# Shaping a helical minibinder against a bacterial DUF985 protein

We start with an 87-residue helical minibinder that the model cannot place on its target with any confidence. That target is a bacterial DUF985 domain-containing protein.

Target sequence: MTADEVIALLGLVPHPEGGHFRETFRDPTEVAPGRAASTAIYFLLAKGERSHWHRVDAAEVWHWHGGAPLRLSVAADRATPETVTLGQNLAAGERPQAVVPAHAWQAAESLGDWTLVGCTVAPGFSFETFELAPPDFAP

Starting binder: QEEFEEELKEIFKELFDEFKELYYELRKEYEENGGDKAELHFRVFYFFHKKMKKLFKEFKENNPDYVPLFREEQEEFRKKFIKLLRQ

Here is the predicted structure of the unmutated complex.
């Protein structure tokens, strides 16, 4: 199954950070006016794509679902990035789940033809609190 | 109220025209240099995100009661943007 076939089947659209996504859940419970208690998306990165450095004002959990392993990079403000490999091969040190703390910079890339993950954010995702790093950003 | 909605729609129309111009300029660069389509989309998304975030902040400060209307226009803008990228 190709990346384009997964994108078509799941109805994924381009994401500002890179890759393709679709919001699958927006909690009808709100923690503040206009702010959902949580949100969830499908997110796909194909070969050669990156989730560019970005941050949100809430913790984000990445859940590996399929395809190749994914390299997730996390950097606290101005800190050297640390990486984790999302995937199913536990013996090789891959983990299917990882947490990015609120306000930490994050970036990702697939280590193969494509990777499908889920991303959950609580309190729910908002483009108002989402920040993309500039193109020349290097933590 | 109705004039306010029309004014907001005109602001978003002008923003979309600026965005299309940027997109086509960057796409030309991509085609000439055999560039990375994902990087093209990121550069365009970065511009869009930065402009929209600034616009929303200013709008909310001056027109807090009309935030739902702004969000409606913002979503319509996003849908048009996605269609543009898929062409």
């Amino acid at each position: 199954m190709t990346a384009d076939e997964v994108i078509a089947l799941l109805g994924l659209v381009p994401h500002p950070e890179g890759g393709h996504f679709r919001e699958t859940f927006r909690d009808p419970t709100e923690v503040a006016p206009g702010r959902a208690a949580s949100t969830a998306i499908y997110f796909l990165l194909a070969k050669g794509e990156r989730s560019h450095w970005h941050r949100v004002d809430a913790a984000e959990v990445w859940h590996w679902h399929g395809g190749a392993p994914l390299r997730l990079s996390v950097a606290a403000d101005r800190a050297t990035p640390e990486t984790v490999t999302l995937g199913q091969n536990l013996a090789a040190g891959e983990r299917p789940q990882a947490v990015v703390p609120a306000h930490a910079w994050q970036a990702a890339e697939s280590l193969g033809d494509w990777t499908l993950v889920g991303c959950t954010v609580a309190p729910g995702f908002s483009f108002e609190t989402f920040e993309l790093a500039p193109p020349d950003f290097a933590p | 109220q109705e004039e306010f909605e029309e004014e907001l729609k005109e602001i978003f129309k002008e923003l979309f025209d600026e965005f299309k111009e940027l997109y086509y300029e960057l796409r030309k660069e991509y085609e000439e240099n055999g560039g990375d389509k994902a990087e093209l989309h990121f550069r365009v998304f970065y511009f869009f995100h930065k402009k929209m975030k600034k616009l929303f902040k200013e709008f909310k400060e001056n027109n807090p009661d009309y935030v739902p209307l702004f969000r409606e226009e913002q979503e319509e803008f996003r849908k048009k943007f996605i269609k543009l990228l898929r062409q």

Every structure and outcome here comes from prediction, and none has been checked by experiment. We compare each mutant with the parent, meaning the best design so far.

## Helix 3 and the loop before helix 2

We begin with P68R in binder helix 3. With the parent's placement uncertain, Pro68 has no known partner. The modelled interface is essentially unchanged. Arg68 forms a salt bridge with target Glu30, but that is apparently not enough, and we keep proline.

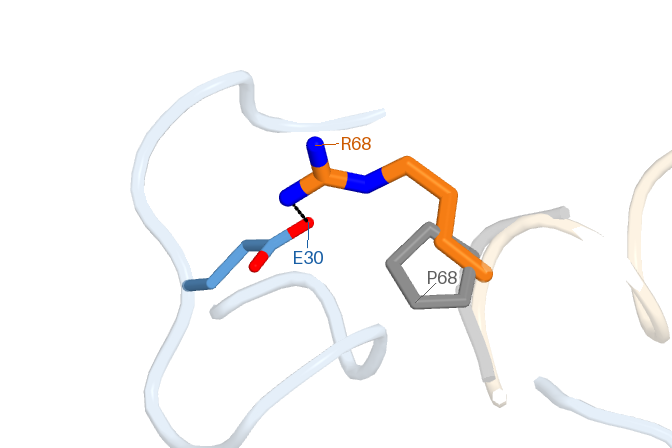
P68R beside target Glu30, with the old binder laid onto the new pose, the old side chain gray, the new one orange and target residues blue. Throughout, dashed lines are the polar contacts of just the one model drawn; a bond that most other predictions lack is treated as absent in the text.

Further along the helix, E75D shortens a glutamate whose contacts are likewise unknown. Predicted binding stays about level. Asp75 finds no lasting partner, and the parent stands.

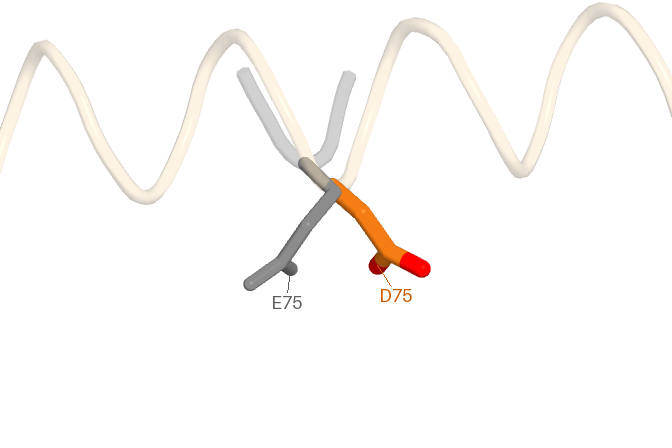
E75D, with no target residue close enough to draw.

D36E lengthens an acidic residue in the binder's loop, again with no reliable contacts to start from. This mutant is about as likely to bind, by the model. Glu36 does not engage the target consistently, so aspartate stays.

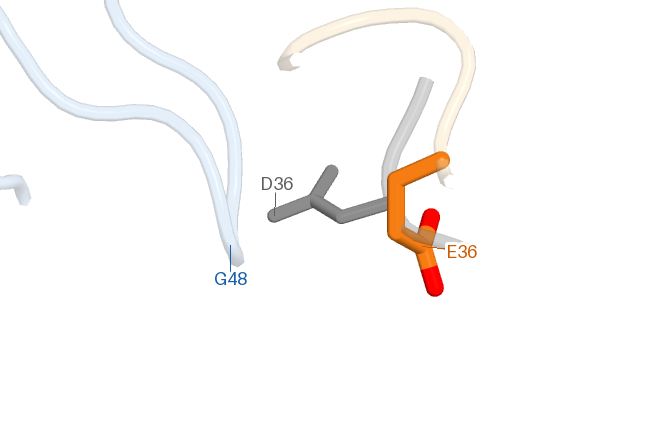
D36E, shown with target Gly48.

## Along helix 2

A38V+F56Y changes two helix 2 residues, neither yet with a defined place on the target. The modelled interface holds steady. Val38 makes no dependable contact, while Tyr56 lies against target Glu128 and hydrogen-bonds to it. We keep neither substitution.

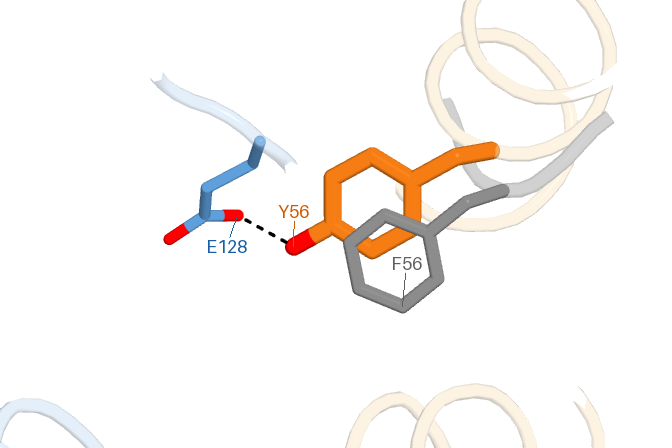
F56Y, shown with target Glu128.

A38Q gives that same unplaced alanine a longer, polar side chain. The mutant is predicted to bind more tightly, and it becomes the parent. Gln38 rests against target Glu49. Its reach may help settle the binder, and from here we have parent contacts to compare.

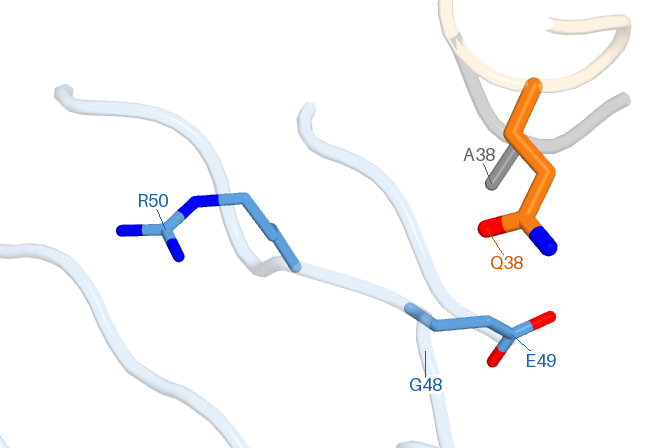
A38Q, shown with target Gly48, Glu49 and Arg50.

Next comes F42I+I82T. Binder Phe42 sits against target His52, Leu132 and Pro135, while Ile82, in helix 3, touches target Pro14. The modelled interface improves, and both substitutions go forward.

Ile42 keeps His52 and Pro135 and trades Leu132 for Glu17, and Thr82 still meets Pro14. Binder Asp36 gains a salt bridge with target Arg50, and Gln38 now touches that arginine and hydrogen-bonds to the target's Glu17 backbone. A smaller residue at 42 may let the helix seat closer, but we cannot separate the two substitutions.

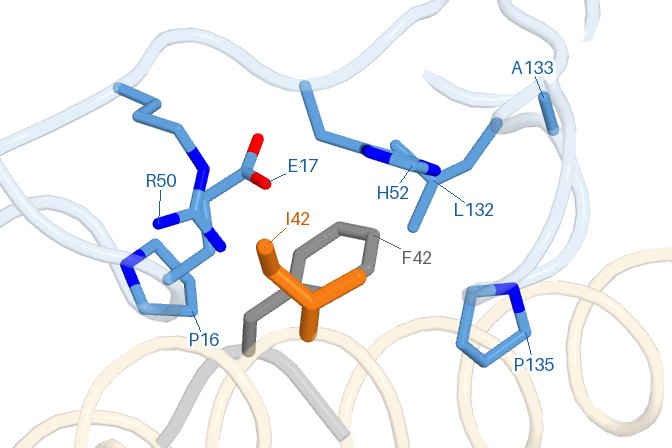
F42I, shown with target residues including Glu17, His52, Leu132 and Pro135.

H41L replaces a histidine that leans on target Glu17. By the model, the mutant is less likely to bind, so histidine stays. Leu41 makes no regular contact, Gln38 loses its bond to the Glu17 backbone, and binder Phe45 leaves target Glu17 and Phe130. A polar ring probably suits this acidic neighbour better than a hydrocarbon does.

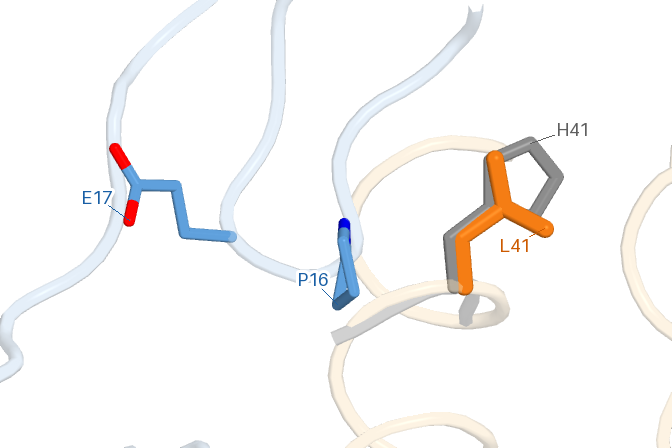
H41L, shown with target Pro16 and Glu17.

With I42S we change the isoleucine lying against target Glu17, His52 and Pro135. The modelled interface deteriorates sharply, and we keep isoleucine. The model can no longer place the binder reliably. Serine is probably too small and polar to cover the histidine and proline rings, as both phenylalanine and isoleucine do.

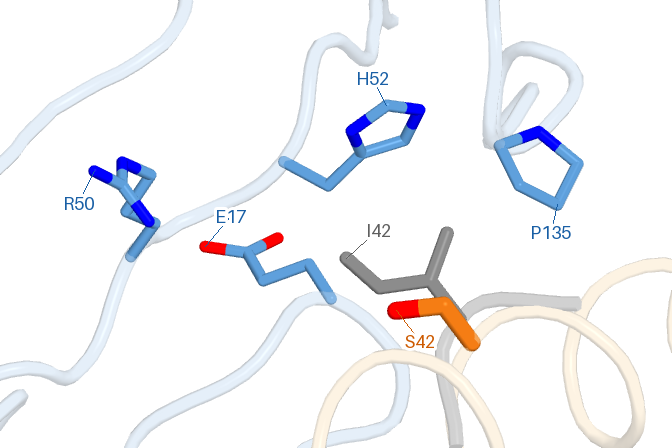
I42S, shown with target Glu17, Arg50, His52 and Pro135.

## Along helix 3

K79L removes the charge from a lysine that has no consistent partner on the target. Predicted binding hardly moves. Leu79 finds no partner either, and the parent is retained.

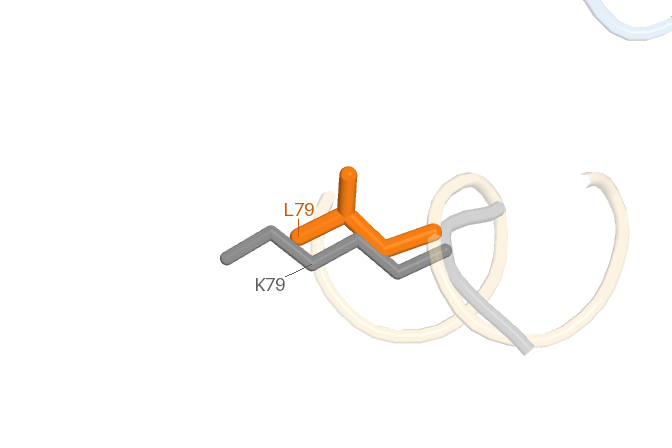
K79L, with no target residue near enough to show.

Q74N shortens a glutamine that only grazes target Phe127 and Glu128. The model predicts tighter binding, giving us a new parent. Asn74 settles against Phe127, as does binder Phe56, and binder His49 gains a hydrogen bond to its backbone. Binder Phe48 and Met52 give up that ring, and Phe45 leaves target Glu17. The shorter amide seems to allow a better fit around Phe127.

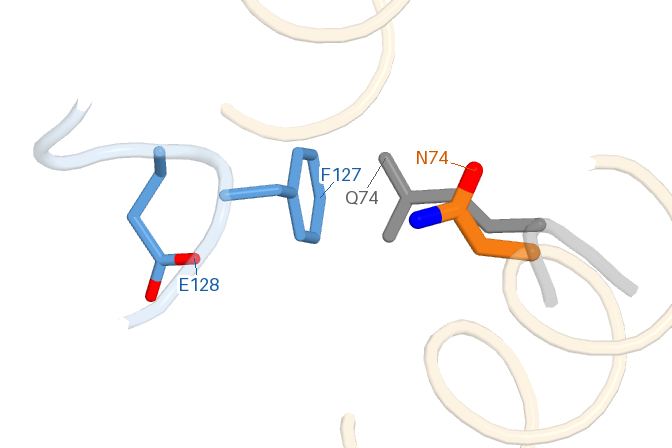
Q74N, shown with target Phe127 and Glu128.

We return to P68R, in a parent whose Pro68 stays clear of the target. The modelled interface is much the same. Arg68 has no stable partner here, although binder Arg71 picks up a hydrogen bond to the target's Gly34 backbone. Proline remains.

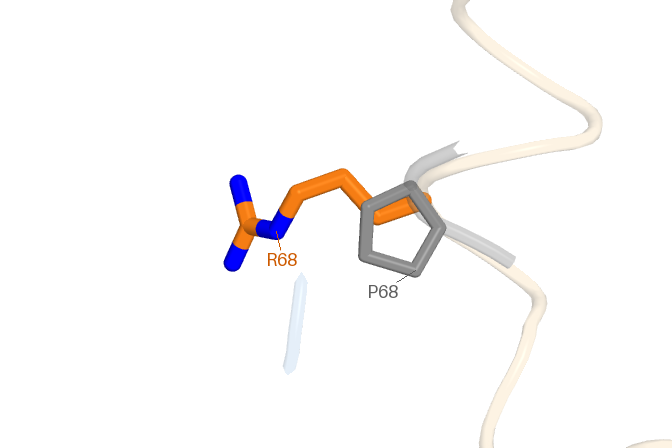
P68R, with no target residue within drawing distance.

## The middle of helix 2

Now consider H49I. Binder His49 nestles against target Phe127 and Phe130 and hydrogen-bonds to the backbone of each. The mutant is predicted to bind much more weakly, and we drop it.

Ile49 touches both phenylalanines and target Leu132, but its side chain cannot hydrogen-bond. The binder moves, breaking the Asp36 salt bridge to target Arg50 and the Gln38 bond to the target's Glu17 backbone. Histidine's polar bonds probably position the helix in a way that hydrophobic contact alone cannot.

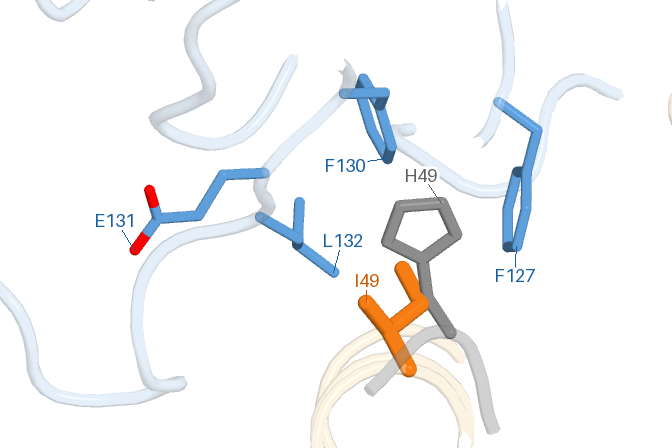
H49I, shown with target Phe127, Phe130, Glu131 and Leu132.

One turn away, F45M replaces a ring that contacts target His15, Pro16, Phe130 and Leu132. The mutant is more likely to bind, by the model, and takes over as parent.

Met45 lies along target Pro16 and Glu17. Binder His49 leaves Phe127, reaches Leu132 and hydrogen-bonds to Glu17, while binder His41 lets go of that glutamate. The flexible methionine may make room for this rearrangement, even though it touches less of the target itself.

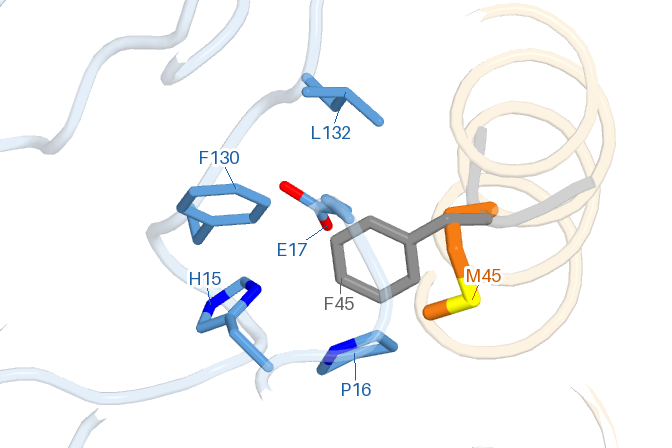
F45M, shown with target His15, Pro16, Glu17, Phe130 and Leu132.

## The flanks of the interface

K79L comes up again, with Lys79 still lacking a regular partner. This time the modelled interface deteriorates greatly, so lysine stays. Leu79 just brushes target Val13, while binder Gln38, Met45 and His49 all lose their hold on target Glu17. The local contacts do not explain why. Notice that a substitution can be neutral in one parent and costly in another.

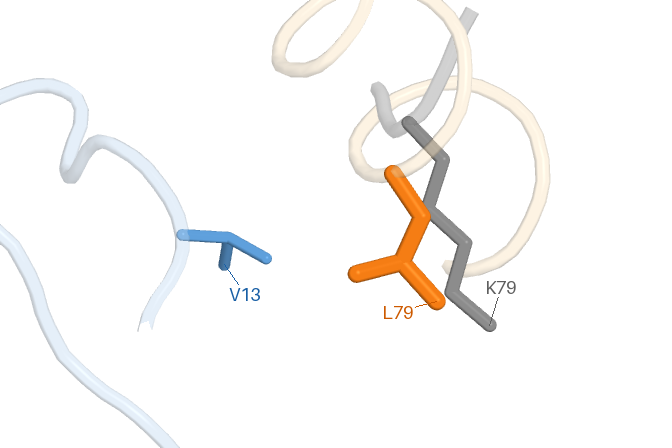
K79L, shown with target Val13.

In Q38D+F56M, the outgoing Gln38 touches target Arg50 and hydrogen-bonds to the backbones of Glu17 and Arg50. Binder Phe56 covers target Phe127 and Glu128. Far weaker binding is predicted, and neither substitution is kept.

Asp38 only skims target Gly48, and Met56 retains just Glu128. The Asp36 salt bridge disappears, as do the Met45 and His49 contacts with target Glu17. Aspartate is shorter, lacks the amide donor and brings negative charge near target glutamates, while methionine lacks a ring to meet Phe127. Either could be responsible.

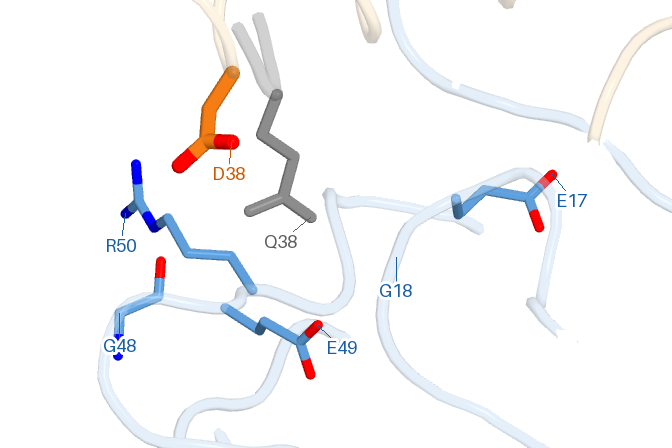
Q38D, shown with target Glu17, Gly18, Gly48, Glu49 and Arg50.

F70D puts a charge in helix 3, where Phe70 rests against target Phe127. By the model, binding becomes much less likely, and the parent stands. Asp70 forms a salt bridge with target Arg26, but the binder sits differently: Asp36 loses target Arg50, and Gln38 and Met45 lose target Glu17. The new charge pair apparently cannot replace the aromatic contact.

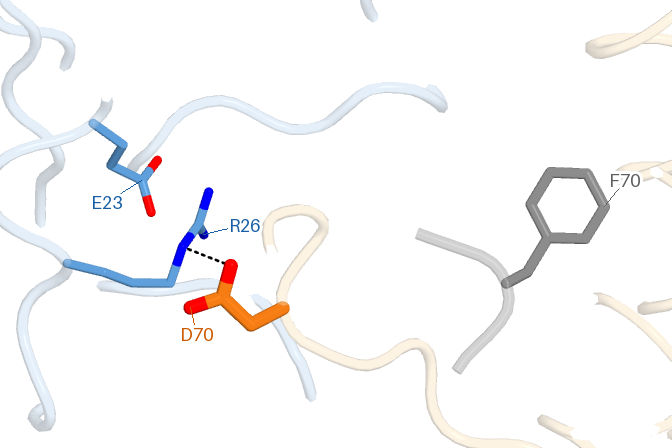
F70D, shown with target Glu23 and Arg26 and the old binder laid onto the new pose.

## The whole interface

The best design overall is A38Q+F42I+F45M+Q74N+I82T. Its modelled interface is confident and greatly improved over the start.

Final binder: QEEFEEELKEIFKELFDEFKELYYELRKEYEENGGDKQELHIRVMYFFHKKMKKLFKEFKENNPDYVPLFREENEEFRKKFTKLLRQ

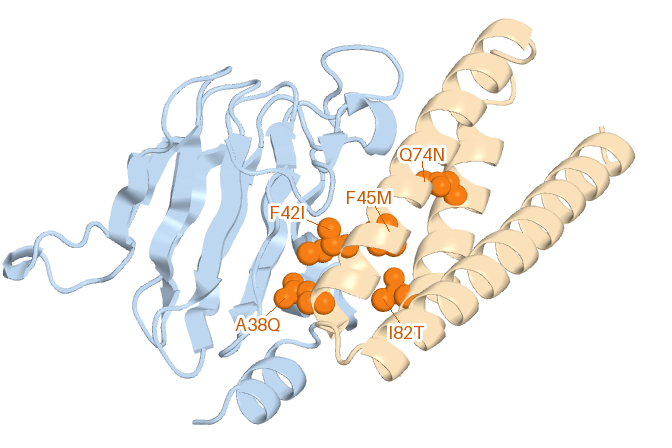
The final complex, with the target pale blue, the binder pale orange and side chains that differ from the start as orange spheres.

So what does this target want? The predictions favor a helix 2 that combines hydrophobic fit with well-placed hydrogen bonds. Position 38 suits a long, neutral amide that reaches the target's Glu17 and Arg50 backbones, beside the salt bridge from Asp36 to Arg50. Position 42 needs hydrophobic bulk against target His52 and Pro135, and 45 prefers flexible methionine along Pro16 and Glu17. Position 49 favors histidine, which bonds to target Glu17 while contacting Phe130 and Leu132.

Around target Phe127, the predictions favor an aromatic ring at binder position 70 and a short amide at 74, with Phe56 alongside. Other modelled contacts were never tested alone. Binder Tyr46 covers target Leu132 to Pro134, Thr82 meets Pro14 and Pro16, and Arg71 and Arg86 form salt bridges with Glu128 and Glu49, respectively.

The predictions argue against serine at 42, aliphatic replacements for the histidines at 41 and 49, aspartate at 70, the Q38D+F56M pair and, in this final setting, leucine at 79. Above all, they favor preserving the contacts around target Glu17 and Arg50, which repeatedly come apart in the mutants predicted to bind more weakly.